A phenylalanine on a strand, near a methionine-bearing loop, marks this site on snaclec 5-like, a protein from the fish group Euacanthomorphacea. The binder is a nanobody. All structures and outcomes here are computed, and nothing is measured in a lab.

Target, possibly a single domain: MNDSAPPLILIRENKTWAEALDYCRENYNDLVSVYDRHIQGWAAEKAKLADSPYVWLGIRYTCTMGFWFWVGGQQPCYENWAQGKGTGDCEMSGAMERAGDSQWFSLSDAQRLNFICSNNTNVD

Starting nanobody: QVQLVESGGGLVQAGGSLRLSCTASGRTYSIQIMAWFRQAPGKEREFLATVFWINGNTYYMDSVKGRFTISRDKGKNTVYLQMDSLKPEDTAVYYCTALASGDGFRTYWGQGTQVTVSS

This is the structural model for those sequences.
Amino acid sequence: MNDSAPPLILIRENKTWAEALDYCRENYNDLVSVYDRHIQGWAAEKAKLADSPYVWLGIRYTCTMGFWFWVGGQQPCYENWAQGKGTGDCEMSGAMERAGDSQWFSLSDAQRLNFICSNNTNVD
Amino acid sequence: QVQLVESGGGLVQAGGSLRLSCTASGRTYSIQIMAWFRQAPGKEREFLATVFWINGNTYYMDSVKGRFTISRDKGKNTVYLQMDSLKPEDTAVYYCTALASGDGFRTYWGQGTQVTVSS
């Protein structure tokens, strides 16, 4: 059986990162974790349909601990930060650009953007 | 909110071992990450290790990798720090932290437990 794309859902509503996280966790599973090249490809296809110039991803910087983490707990081995745009600071989260090469940018988590939720066959 | 209580600190000779514990109470279902920090006299607080609550994945700073082990017991809402091959430079107050969701991400701190390593 061939693997299918994970169920990624673009939400065309502008929300802060925290609001987007809550939305995905209430209505689907989580904000998308882009932990490998395959998911990057699928997320990029969804991002191209966004109304905002970036879409929120499930990656956040923790000032307390000094690193980026996926809210789903996956190891952050795969990265696609635009050059110089993955520098962390307090209250920053990662977003994927709608245009260009669909690279990631560190943005203030107060910005209101479209976002991508991940889902699975289990409804919680 | 989340409350954290550390235990297990004390005096130990160089080369020895200690196991720190930190028990969480309150809104423990919101915990995403638990971590250990330390602060030596006259130094800034230093991050040491973290564990993701849902899947147990861990991350260590190079300064303690191989000597310290972080683990968790979800049933007891407890995170542990096993410290082996202790050195005098490990002397510090050790703090437990929790990063909890629900209102963005909020950081909670325990009161700290003193670890003193004598030569």

Numbering runs sequentially along each chain, with no antibody scheme. The target's phenylalanine is Phe69 and its methionine is Met65. All three CDR loops of the binder, and some framework residues, meet this region.

Does the binder's Leu99→Gln mutant represent an improvement in predicted binding?

Result: No, a large regression. In CDR3, Leu99 rests against target Phe69, whereas the glutamine mutant cannot be placed reliably on the target. A polar amide probably suits this oily spot poorly.

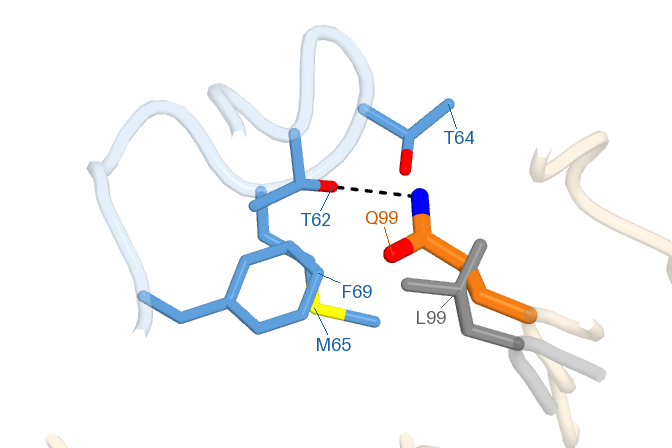
Leu99→Gln, with the old side chain gray, the new one orange, and target Thr62, Thr64, Met65 and Phe69 blue. In every panel, a dashed line is a polar contact in that particular model; the text follows the consensus of the predictions, so the two can differ.

If you try Tyr59→Trp in CDR2, what outcome do you anticipate?

Result: Essentially no predicted change. Tyrosine touches target Phe67. Tryptophan also reaches Phe69, Gln75 and Pro76 and hydrogen-bonds to Gln75, yet the extra contact brings no clear benefit. Tyr59 stays.

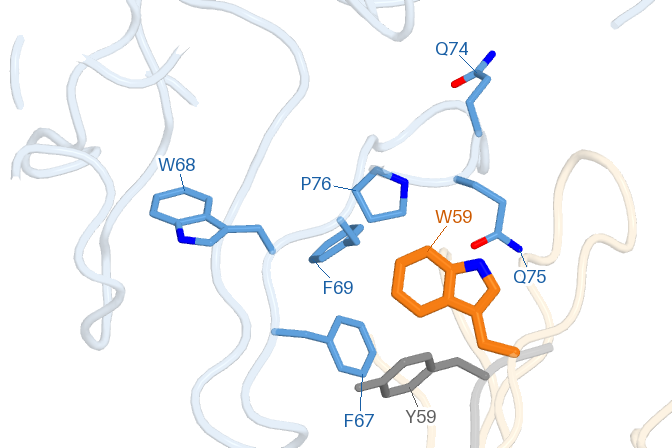
Tyr59→Trp beside target Phe67, Phe69, Gln75 and Pro76.

What is the expected affinity change for Ile33→Arg in CDR1?

Result: A large decrease. Isoleucine lies against target Met65 and Phe69, and with arginine no convincing bound arrangement emerges. Burying a charge among these nonpolar side chains is likely costly.

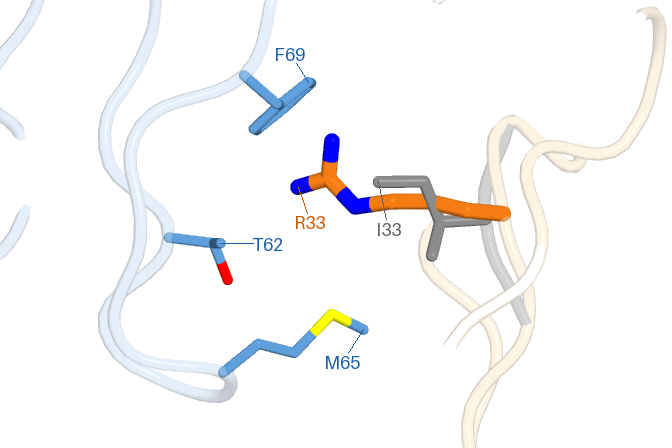
Ile33→Arg, laid onto the earlier design's pose, with target Thr62, Met65 and Phe69.

Please excuse the basic question, but what does Ile33→Met do to predicted affinity?

Result: It raises it, and this mutant becomes the best design so far. Both side chains touch target Met65 and Phe69, so the contacts alone do not explain the gain. Unbranched, flexible methionine may settle against them more comfortably.

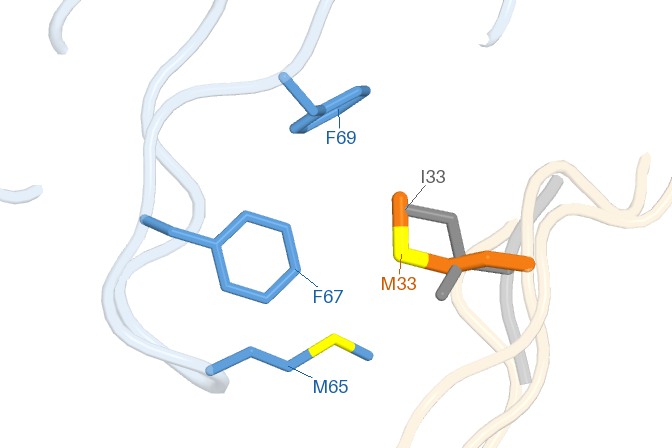
Ile33→Met with target Met65, Phe67 and Phe69.

Does Asn55→Lys in CDR2 improve modelled binding over this new best?

Result: No, a regression. Asparagine hydrogen-bonds to the backbone of target Gly73. Lysine instead leans on Gly72 and bonds to its backbone, while binder Trp109 loses touch with target Thr64. The longer side chain may nudge the nanobody out of position.

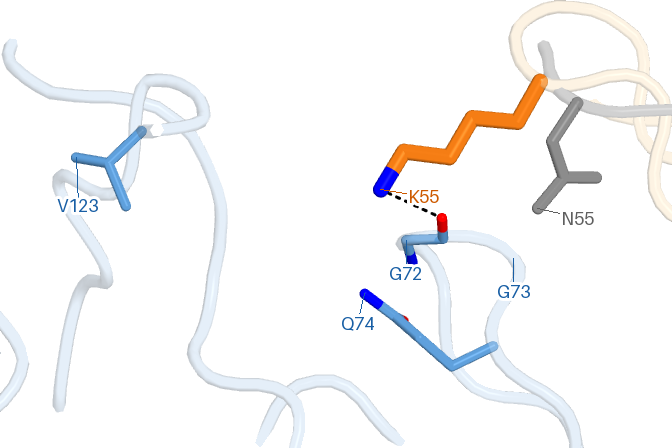
Asn55→Lys near target Gly72, Gly73 and Gln74.

What would you anticipate from Ile54→Trp, next door in CDR2?

Result: A steep decline in predicted binding. Isoleucine only grazes target Gly72, while tryptophan lies against target Arg25. The contacts offer no clear cause, though the large ring may be hard to accommodate.

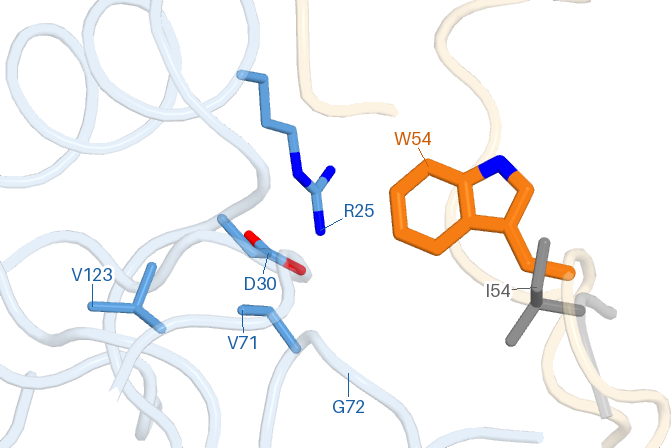
Ile54→Trp with target Arg25, Val71 and Gly72.

What affinity change is expected for Thr107→Asp in CDR3?

Result: An increase, so Asp107 is carried forward with Met33. In the design being modified, threonine just hydrogen-bonds to target Thr64. Aspartate keeps a hydrogen bond and also nestles against that residue. Its carboxylate may be a better partner for this polar part of the target loop.

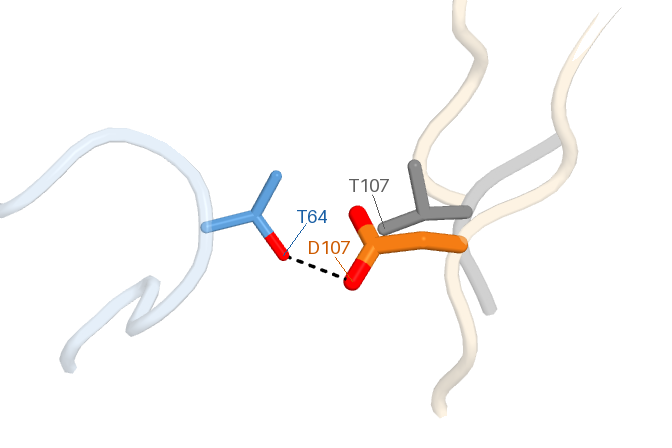
Thr107→Asp beside target Thr64.

What does Phe105→Met, also in CDR3, do to predicted affinity?

Result: It raises it greatly, and Met105 joins the best design so far. Phenylalanine touches target Trp17, Leu21, Arg60 and Phe69, while methionine keeps only Trp17 and Arg60. Losing contacts does not itself explain a gain. Perhaps the slimmer, still hydrophobic chain lets the surrounding interface fit better.

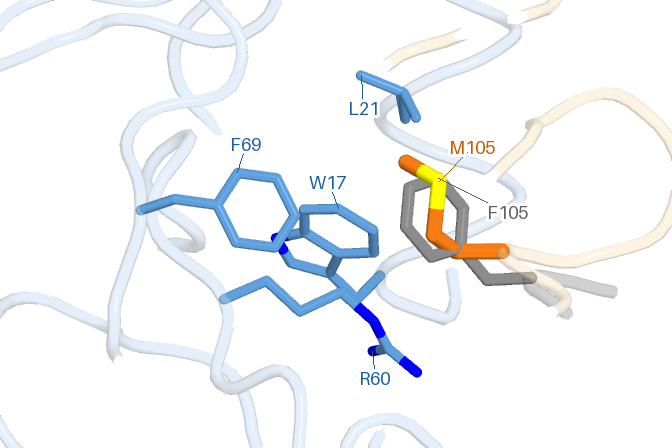
Phe105→Met among target Trp17, Leu21, Arg60 and Phe69.

Is Gln32→Glu in CDR1 an improvement in computed binding?

Result: No, a regression. Glutamine here hydrogen-bonds to target Arg25 and the Val71 backbone, and sits against Phe69 and Val71. Glutamate forms a salt bridge with Arg25 but gives up the rest. Unlike an amide, a carboxylate cannot donate a hydrogen bond, and the charge pair apparently fails to compensate.

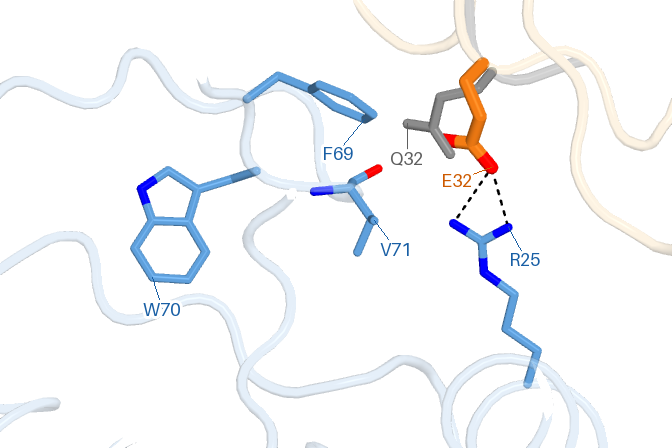
Gln32→Glu with target Arg25, Phe69 and Val71.

If you try Asn55→Tyr in the binder, what happens to binding?

Result: A large predicted decline. The hydrogen bond to the target's Gly73 backbone gives way to contact with Gly72 and Val123, and binder Thr50 parts from target Phe67. As with lysine, a bigger residue seems to sacrifice a well-placed bond and unsettle contacts elsewhere.

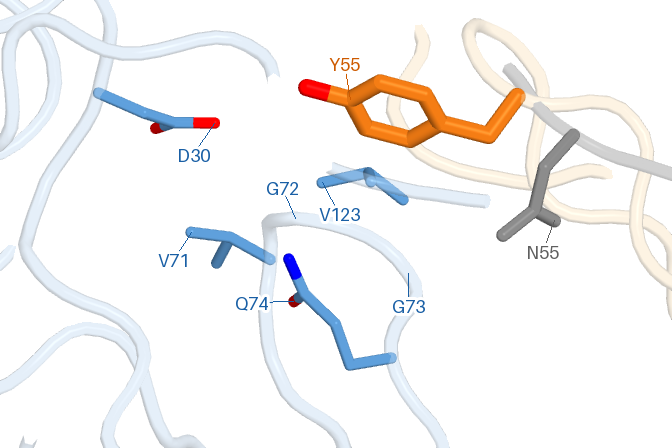
Asn55→Tyr near target Gly72, Gly73 and Val123.

What is the expected affinity change for Ala35→Leu in CDR1?

Result: A sharp decrease. Alanine's methyl group meets target Met65, and the leucine mutant has no dependable docked position. Both residues are nonpolar, so lack of room is the likely problem.

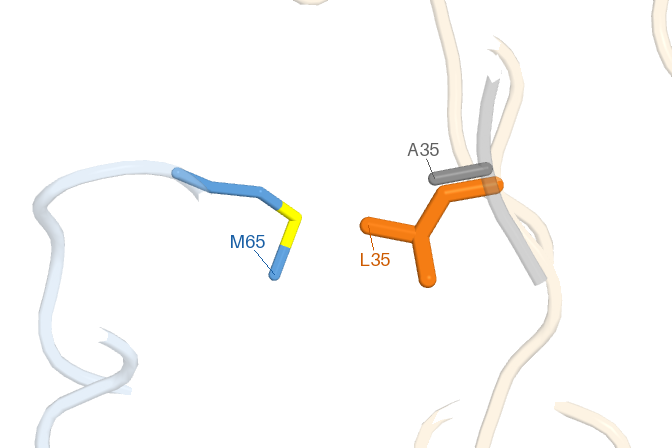
Ala35→Leu beside target Met65.

Put simply, what does Gly102→Val in CDR3 do to modelled affinity?

Result: It reduces it. Glycine just brushes target Asp22, and valine makes no consistent contact with the target. So small a difference explains little, but the loop may need glycine's backbone freedom.

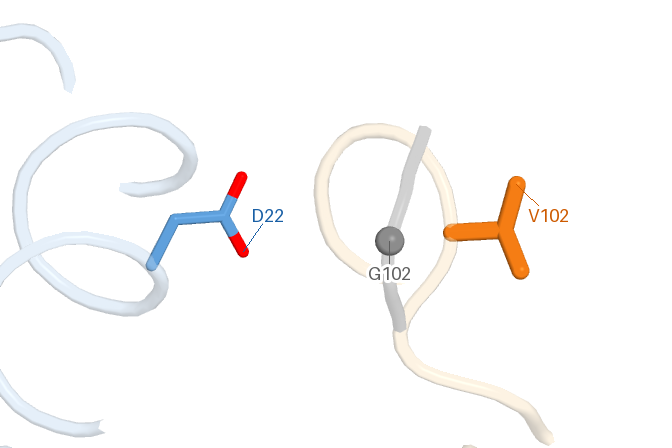
Gly102→Val with target Asp22.

Does the binder's Leu99→Phe mutant improve predicted binding?

Result: No, a large regression. Leucine contacts target Phe69, but with phenylalanine in its place the geometry of the complex becomes uncertain. Taken with the glutamine mutant, this suggests that the position needs both leucine's nonpolar character and its shape.

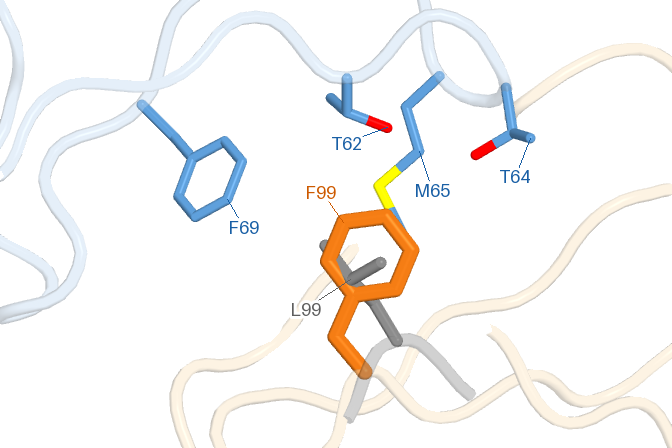
Leu99→Phe with target Thr64, Met65 and Phe69.

What outcome do you anticipate from Met33→Ile, which restores the original CDR1 residue?

Result: A large decline in predicted binding, so Met33 stays. Isoleucine still touches target Met65 and Phe69, but binder Gln32 loses its contacts with Phe69 and Val71, including the backbone hydrogen bond. With Met105 and Asp107 present, Met33 appears to help position its neighbour.

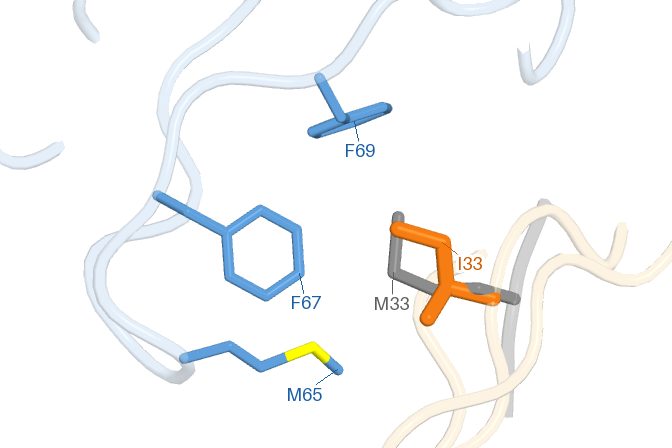
Met33→Ile with target Met65, Phe67 and Phe69.

What affinity change is expected from the binder substitution Gln32→Asp?

Result: A decrease. Like glutamate, aspartate forms a salt bridge with target Arg25 while letting go of Phe69 and Val71. Binder Met105 also trades target Arg60 for Phe69. Acids of both lengths fall short, which points to the value of the neutral amide.

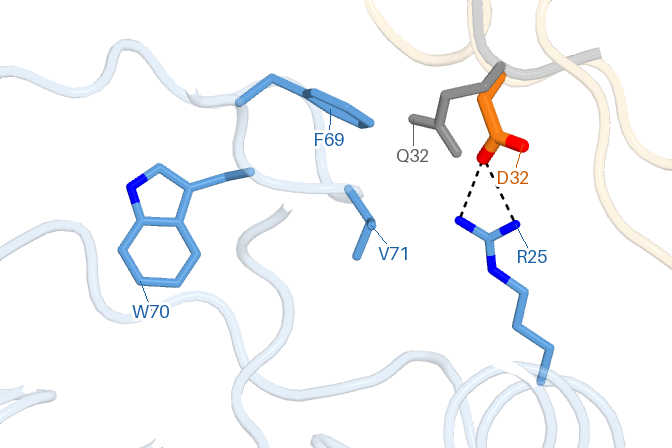
Gln32→Asp with target Arg25, Phe69 and Val71.

The best design overall carries Ile33→Met, Phe105→Met and Thr107→Asp. It is predicted to bind far better than the starting nanobody, and its interface is modelled with confidence.

Final nanobody: QVQLVESGGGLVQAGGSLRLSCTASGRTYSIQMMAWFRQAPGKEREFLATVFWINGNTYYMDSVKGRFTISRDKGKNTVYLQMDSLKPEDTAVYYCTALASGDGMRDYWGQGTQVTVSS

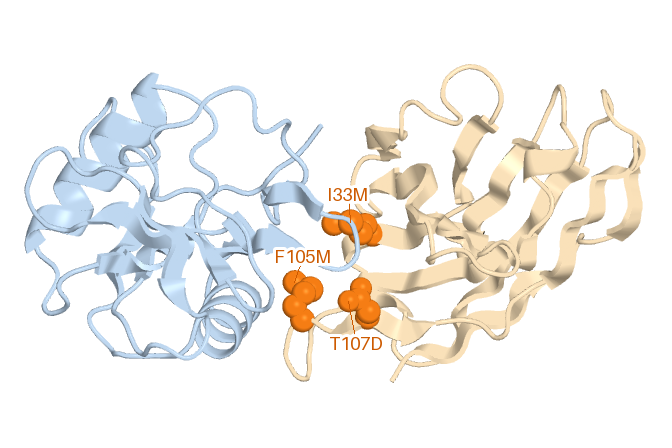
The whole final complex, with the target pale blue, the binder pale orange, and its substituted Met33, Met105 and Asp107 side chains as orange spheres.

For this target, the predictions favor a closely fitted nonpolar surface over Met65 and Phe69: flexible methionine at binder position 33, small alanine at 35 and leucine at 99. They prefer methionine to phenylalanine at 105, against target Trp17 and Arg60. Binder Phe37, Phe47, Phe52 and Trp109 add aromatic contacts, though they go untested, and either tyrosine or tryptophan serves at 59.

Around that core, the predictions favor well-placed hydrogen bonds: glutamine at 32 for target Arg25 and the Val71 backbone, asparagine at 55 for the Gly73 backbone, and aspartate at 107 for Thr64. They argue against charged or polar residues at binder positions 33 and 99, acids at 32, and extra bulk at 35, 54, 55, 99 or 102.